# Designing a nanobody against SdhE

The target is the FAD assembly factor SdhE from Gammaproteobacteria.

Target sequence: MSVRSETFRRIQWQCRRGLNEVEVILIPFLEQQFEQLSSEEQQTFEVLLANEDMDLFDWFTRRAVSDEDSVQLLVEKILSCVESKF

Starting nanobody, numbered sequentially rather than by an antibody scheme: QVQLQESGGGLVQAGGSLRLSCAASGNIFIIVNSGWYRQAPGKEREFVASILLGVDTKYADSVKGRFTISRDNAKNTVYLQMNSLKPEDTAVYYCAVAGVQSRSNRKLHSYWGQGTQVTVSS

A model of the two together, with the target as the first chain:
Amino acid sequence: MSVRSETFRRIQWQCRRGLNEVEVILIPFLEQQFEQLSSEEQQTFEVLLANEDMDLFDWFTRRAVSDEDSVQLLVEKILSCVESKF
Amino acid sequence: QVQLQESGGGLVQAGGSLRLSCAASGNIFIIVNSGWYRQAPGKEREFVASILLGVDTKYADSVKGRFTISRDNAKNTVYLQMNSLKPEDTAVYYCAVAGVQSRSNRKLHSYWGQGTQVTVSS
Repeated sequence: MSVRSETFRRIQWQCRRGLNEVEVILIPFLEQQFEQLSSEEQQTFEVLLANEDMDLFDWFTRRAVSDEDSVQLLVEKILSCVESKF
Repeated sequence: QVQLQESGGGLVQAGGSLRLSCAASGNIFIIVNSGWYRQAPGKEREFVASILLGVDTKYADSVKGRFTISRDNAKNTVYLQMNSLKPEDTAVYYCAVAGVQSRSNRKLHSYWGQGTQVTVSS
């Protein structure tokens, strides 16, 4: 049983979204990979989560890419989490 | 609880078309990713097509331009339109879905259908 950090609980709150399609992409990544990220990657995830749901939806459906390379790399890592379930 | 039923397979002559359907029944809150895989006798199952959130599509190189994947969210149904069929397309086609069953339990689960036979005669 792992102890959840203050950072994890704050990020968990930020993964709650009004658009369900975005939330269901974020949750597997949060649960499976977030705590294994570097400090820099965790900070990048917080930057990602500060964007609006429709921007995230566009990134997750690959209709747009982020201007920031580190954010875009993380988008692809997030997507690999749901795309690898087959 | 969740069951996938493929339909639309059968025998068709080369150059013909078929449309496969995959209907999901049971408790699914959101389908995140859906796809089609196929397996010919004596070969490994291979990827054919997928659609993420009903928007982002991917295809195996061997089917690009001939096959189209789509999803009807209202019916929880995934389709594969197969045009310009070749004998090499002969296989059992499997539907696969990754989805979340409920808002309160947002764990992602994967499901597979039983498969539908597609036979393309020369």

Every structure and binding effect described here is computed, not measured.

1. The starting nanobody is the first template, the best design so far, and receives A98F+S110Y in CDR3. A98 rests on target F86, and S110 hydrogen-bonds to the backbone of target K85. Judged against the template, this design's predicted hold is looser. Both new rings touch F86, F98 adds target V82, and Y110 bonds to target S84 instead. Three contacts elsewhere disappear, suggesting that the extra bulk displaces neighbors.

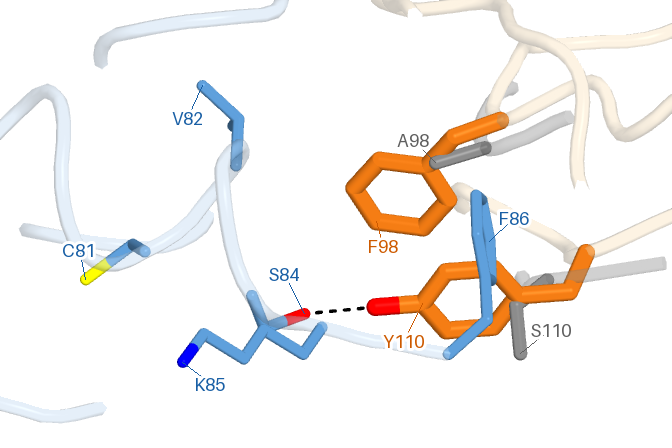
A98F+S110Y beside target C81, V82, S84, K85 and F86, with old side chains gray, new ones orange and target residues blue. These views use one predicted model apiece and draw its polar contacts as dashes; the text follows the consensus of the predictions, so the two can differ.

2. L53F+R106H changes a CDR2 leucine lying against target E21, I25, F57 and T61, and a CDR3 arginine that touches target I27 and salt-bridges to E23. The computed affinity trails the template's. Both replacements reach target V24, but the salt bridge becomes a hydrogen bond, and binder V32, V55 and L108 lose some packing. Either mutation could be responsible.

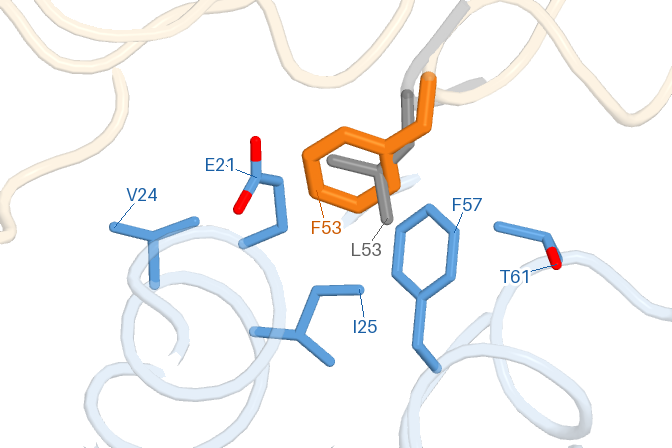
L53F among target E21, V24, I25, F57 and T61.

3. V32L lengthens a CDR1 side chain that touches target V24 and V82. Carrying it, the nanobody is predicted to bind less well than the template. Leucine keeps both partners and adds target I25, while binder V55 leaves target F57. The longer side chain may nudge CDR2 out of place.

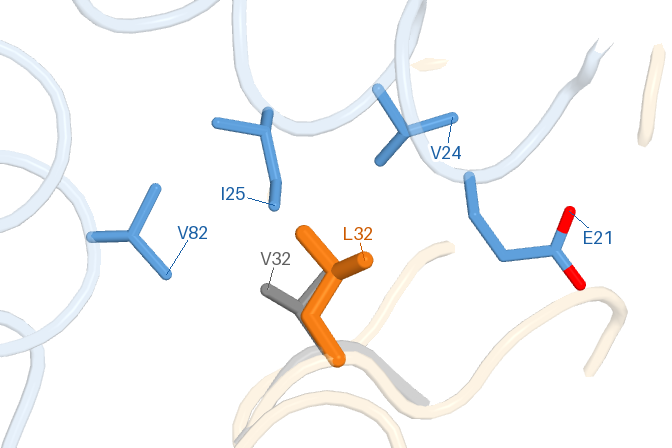
V32L with target E21, V24, I25 and V82.

4. V55W+D56E alters CDR2, where V55 meets target F57, T61 and R63, and D56 touches T61 and salt-bridges to target R62. The modelled hold is far looser than the template's. W55 keeps the same partners and E56 the salt bridge, but E56 misses T61, and binder L53 loses F57 and T61. Together, the larger residues probably lift the loop.

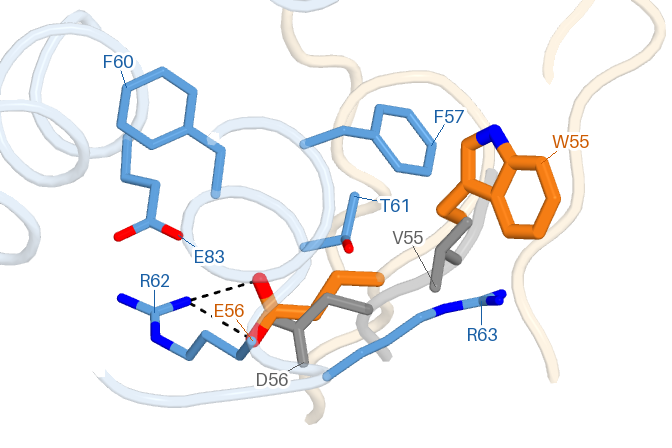
V55W+D56E near target F57, F60, T61, R62, R63 and E83.

5. F29I+I30V trims two CDR1 residues that touch target N20, with I30 also reaching target V24. The expected affinity falls below the template's. I29 finds no stable partner and V30 retains only V24. Binder V32 picks up target I25, which apparently cannot make up for leaving N20.

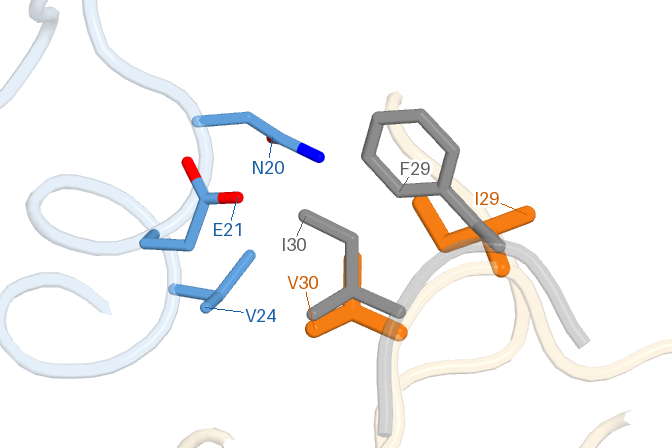
F29I+I30V beside target N20, E21 and V24.

6. A98F now appears alone, replacing the alanine against target F86. Predicted binding is impaired relative to the template. The ring touches target K85 as well as F86, but binder R106 loses its packing against target E23. Phenylalanine is thus unfavorable even without S110Y, perhaps because it shifts CDR3.

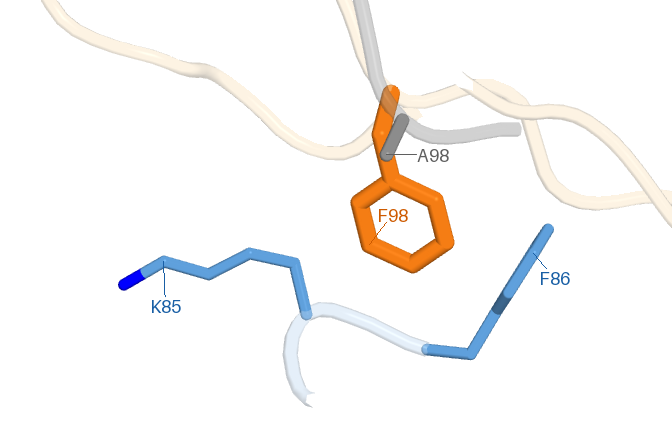
A98F next to target K85 and F86.

7. L53I+S110L changes the leucine facing target E21, I25, F57 and T61, and the serine bonded to the target's K85 backbone. Against the template, the computed grip is much looser. The nanobody cannot be placed reliably, so its contacts are unknown. Isoleucine branches closer to the backbone and leucine lacks serine's hydroxyl, and either difference might matter.

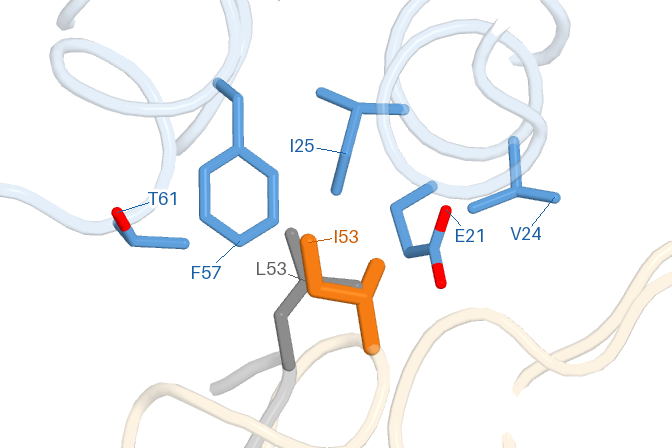
L53I with target E21, V24, I25, F57 and T61.

8. N33I+L108Q replaces a CDR1 asparagine touching target F86 and a CDR3 leucine touching target P28, V82 and K85. The predicted affinity exceeds the template's, and this design becomes the new template. I33 spans target V82, E83 and F86, Q108 hydrogen-bonds to the V82 backbone, and binder S50 joins F86, although binder V32 loses packing. Better nonpolar cover around F86 is a plausible reason, but neither mutation is tested alone.

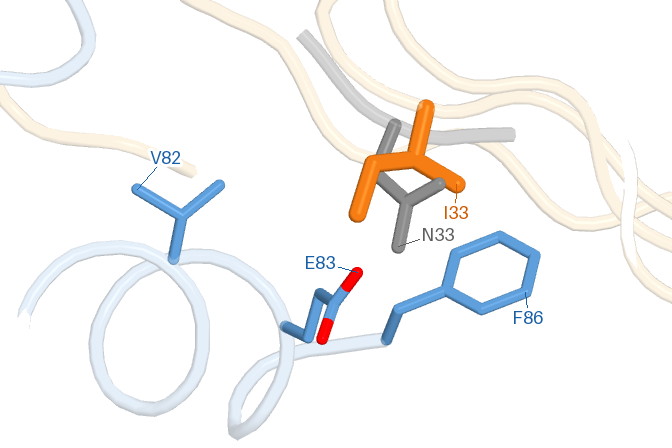
N33I beside target V82, E83 and F86.

9. L53P+V55Y changes two CDR2 residues that share target F57 and T61. With this pair, modelled binding is severely impaired relative to the template. No trustworthy arrangement of the complex emerges. Proline may distort the loop's backbone, and tyrosine may be too large for the valine's place.

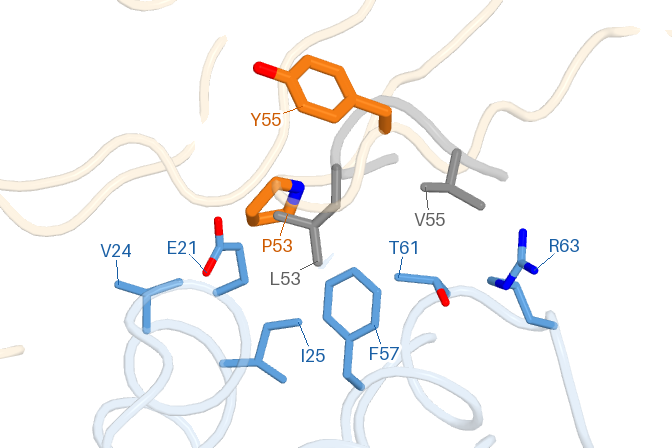
L53P+V55Y with target E21, V24, I25, F57, T61 and R63.

10. I33S+D56S replaces the isoleucine on target V82, E83 and F86, and the aspartate paired with target R62. The predicted hold is far weaker than the template's. S33 only grazes F86, while S56 hydrogen-bonds to the target's T61 backbone and forms no salt bridge. Giving up nonpolar packing and a charge pair together likely explains the drop.

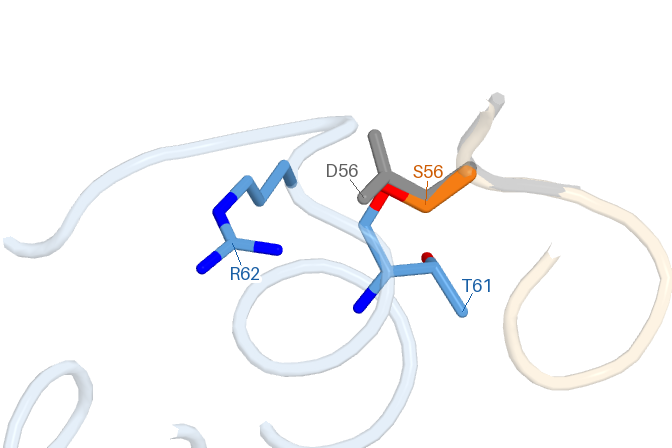
D56S next to target T61 and R62.

11. R106Y replaces the arginine that touches target I27 and salt-bridges to target E23. The computed affinity surpasses the template's, and the mutation is carried forward. Tyrosine lies across target E23, V24, I27 and P28 and hydrogen-bonds to target R16 and E23. Covering this largely nonpolar helical patch seems to be worth more than the salt bridge.

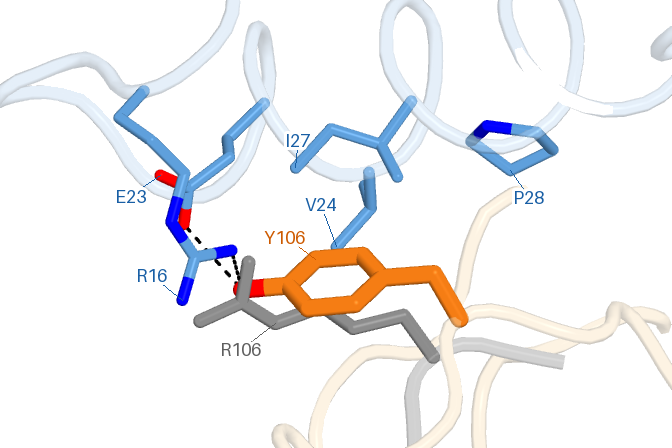
R106Y among target R16, E23, V24, I27 and P28.

12. Y106E+S110E puts acids in place of that tyrosine and the serine bonded to the target's K85 backbone. The nanobody is expected to bind less well than the template. E106 abandons the patch for target E31 and Q32, and E110 touches K85 without the hydrogen bond. Repulsion from target E23 and lost packing may both contribute.

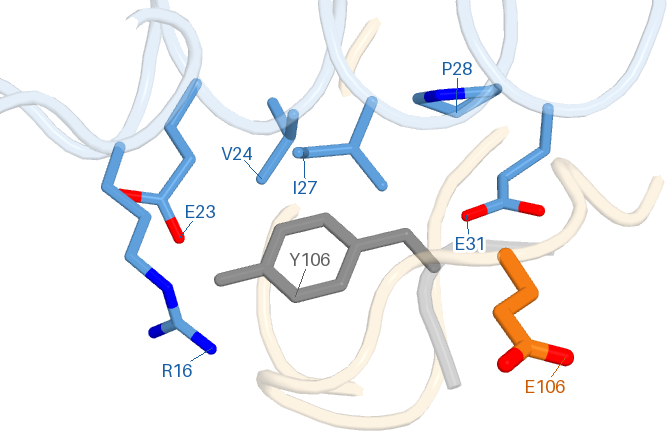
Y106E with target R16, E23, V24, I27, P28 and E31.

13. I30S+V32I alters CDR1, where I30 meets target N20 and V24, and V32 now only brushes target V24 and V82. The modelled hold is about as firm as that of the template, which stays in place. Both new residues touch V24, while binder positions 30 and 103 lose N20. The gain at 32 may offset those losses.

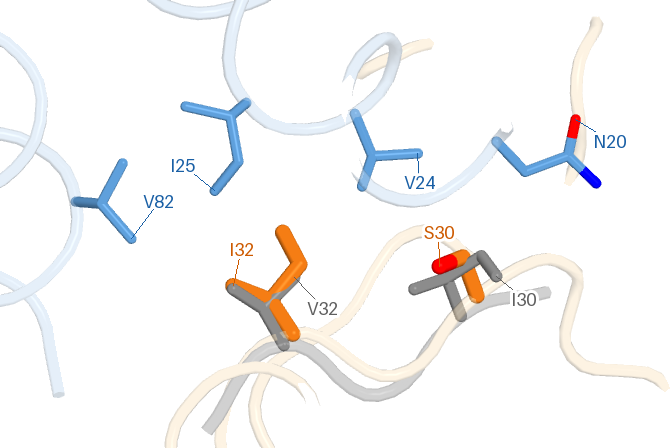
I30S+V32I near target N20, V24, I25 and V82.

14. I33Y+V100M enlarges the isoleucine on target V82, E83 and F86, and a CDR3 valine on target V24. The predicted affinity falls far short of the template's. M100 adds target P28, but Y33 loses V82, binder S50 leaves F86, and binder L53 leaves target F57. The added bulk may reseat the nanobody less favorably.

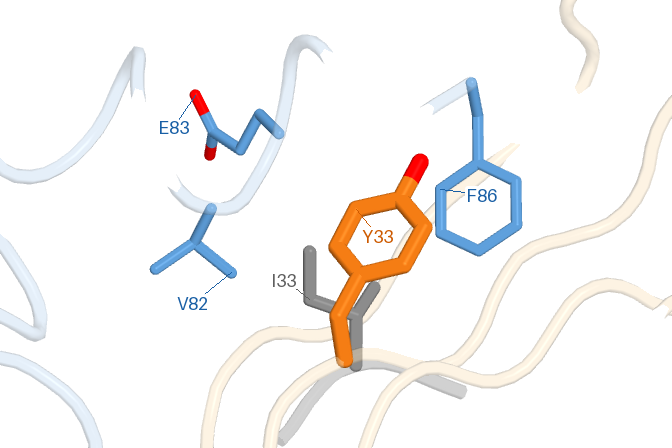
I33Y beside target V82, E83 and F86.

15. Y106I+Q108L replaces the tyrosine on target E23, V24, I27 and P28, and returns the glutamine bonded to the target's V82 backbone to leucine. Computed binding improves on the template, and both mutations are kept. I106 covers the same patch, L108 regains P28 and packs against V82, and binder framework residues Y37 and F47 gain contacts with target F86. Nonpolar fit appears to outweigh the pair's lost hydrogen bonds.

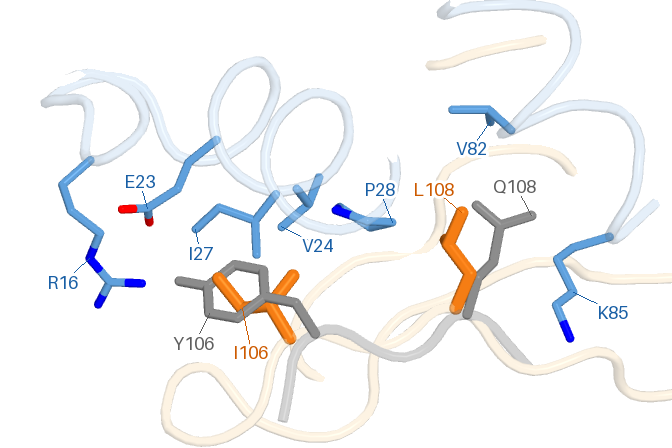
Y106I+Q108L with target R16, E23, V24, I27, P28, V82 and K85.

16. L53K+I106S changes the leucine on target E21, F57 and T61, and the isoleucine on target E23, V24, I27 and P28. Compared with the template, the expected grip is much weaker. There is no dependable model of the contacts, but polar side chains probably suit these partly greasy surfaces poorly.

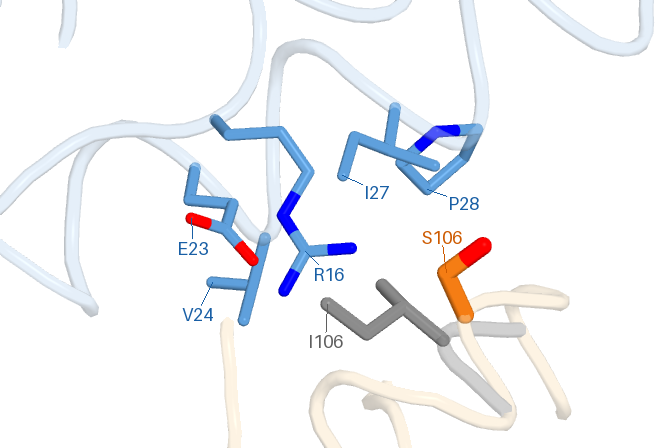
I106S with target R16, E23, V24, I27 and P28.

17. S34A+V55S changes a CDR1 serine that skims target F86 and the valine against target F57, T61 and R63. The modelled affinity is lower than the template's. A34 remains marginal, S55 hardly reaches T61, and binder L53 and D56 lose some packing. The contacts point to V55S as the likelier cause, though it is not isolated.

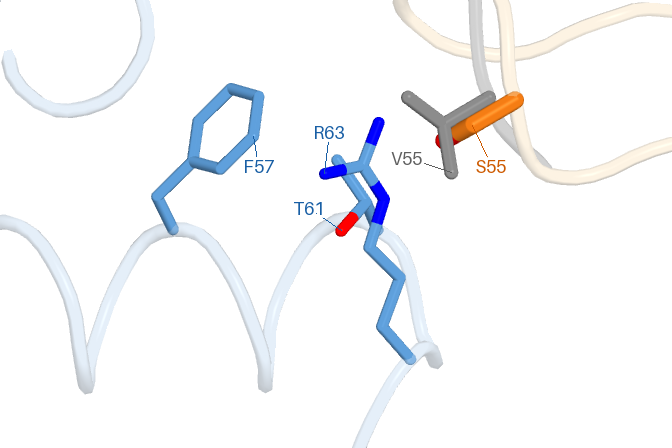
V55S beside target F57, T61 and R63.

The best design overall is design 15, predicted to bind far better than the start. Because position 108 returns to leucine, its net change is just N33I+R106I.

Final sequence: QVQLQESGGGLVQAGGSLRLSCAASGNIFIIVISGWYRQAPGKEREFVASILLGVDTKYADSVKGRFTISRDNAKNTVYLQMNSLKPEDTAVYYCAVAGVQSRSNIKLHSYWGQGTQVTVSS

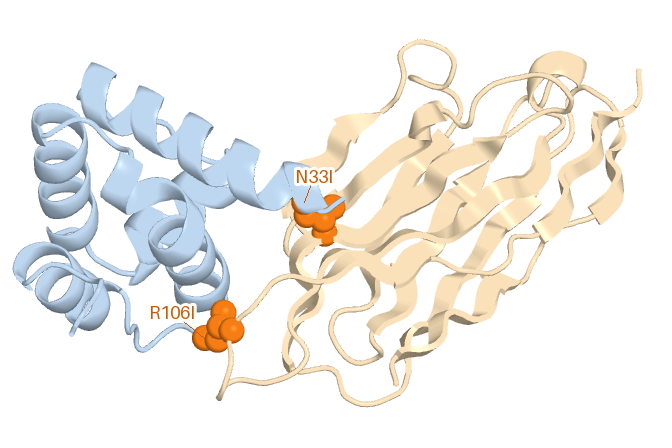
The final complex, with the target pale blue, the binder pale orange and side chains that differ from the start as orange spheres.

Against SdhE, the predictions favor medium-sized nonpolar side chains on three patches. Binder I33 covers target V82 and F86, with Y37, F47, S50, A96 and A98 also gathered around F86. Binder I106 covers target V24, I27 and P28, with L108 alongside; tyrosine also serves better than arginine at 106. Binder L53 and V55 sit on target F57 and T61, and every design that changes either has weaker predicted binding, though always with a second mutation.

Around this packing, the favored design keeps salt bridges from binder D56, K58 and R103 to target R62, E83 and E23 respectively, and a hydrogen bond from binder S110 to the target's K85 backbone. The predictions argue directly against leucine at binder position 32 and phenylalanine at 98. On the less certain evidence of paired mutations, they also discourage aromatic rings at 33, 53 and 55, serine at 33, 55 and 106, an acid at 106, and replacing D56 or S110.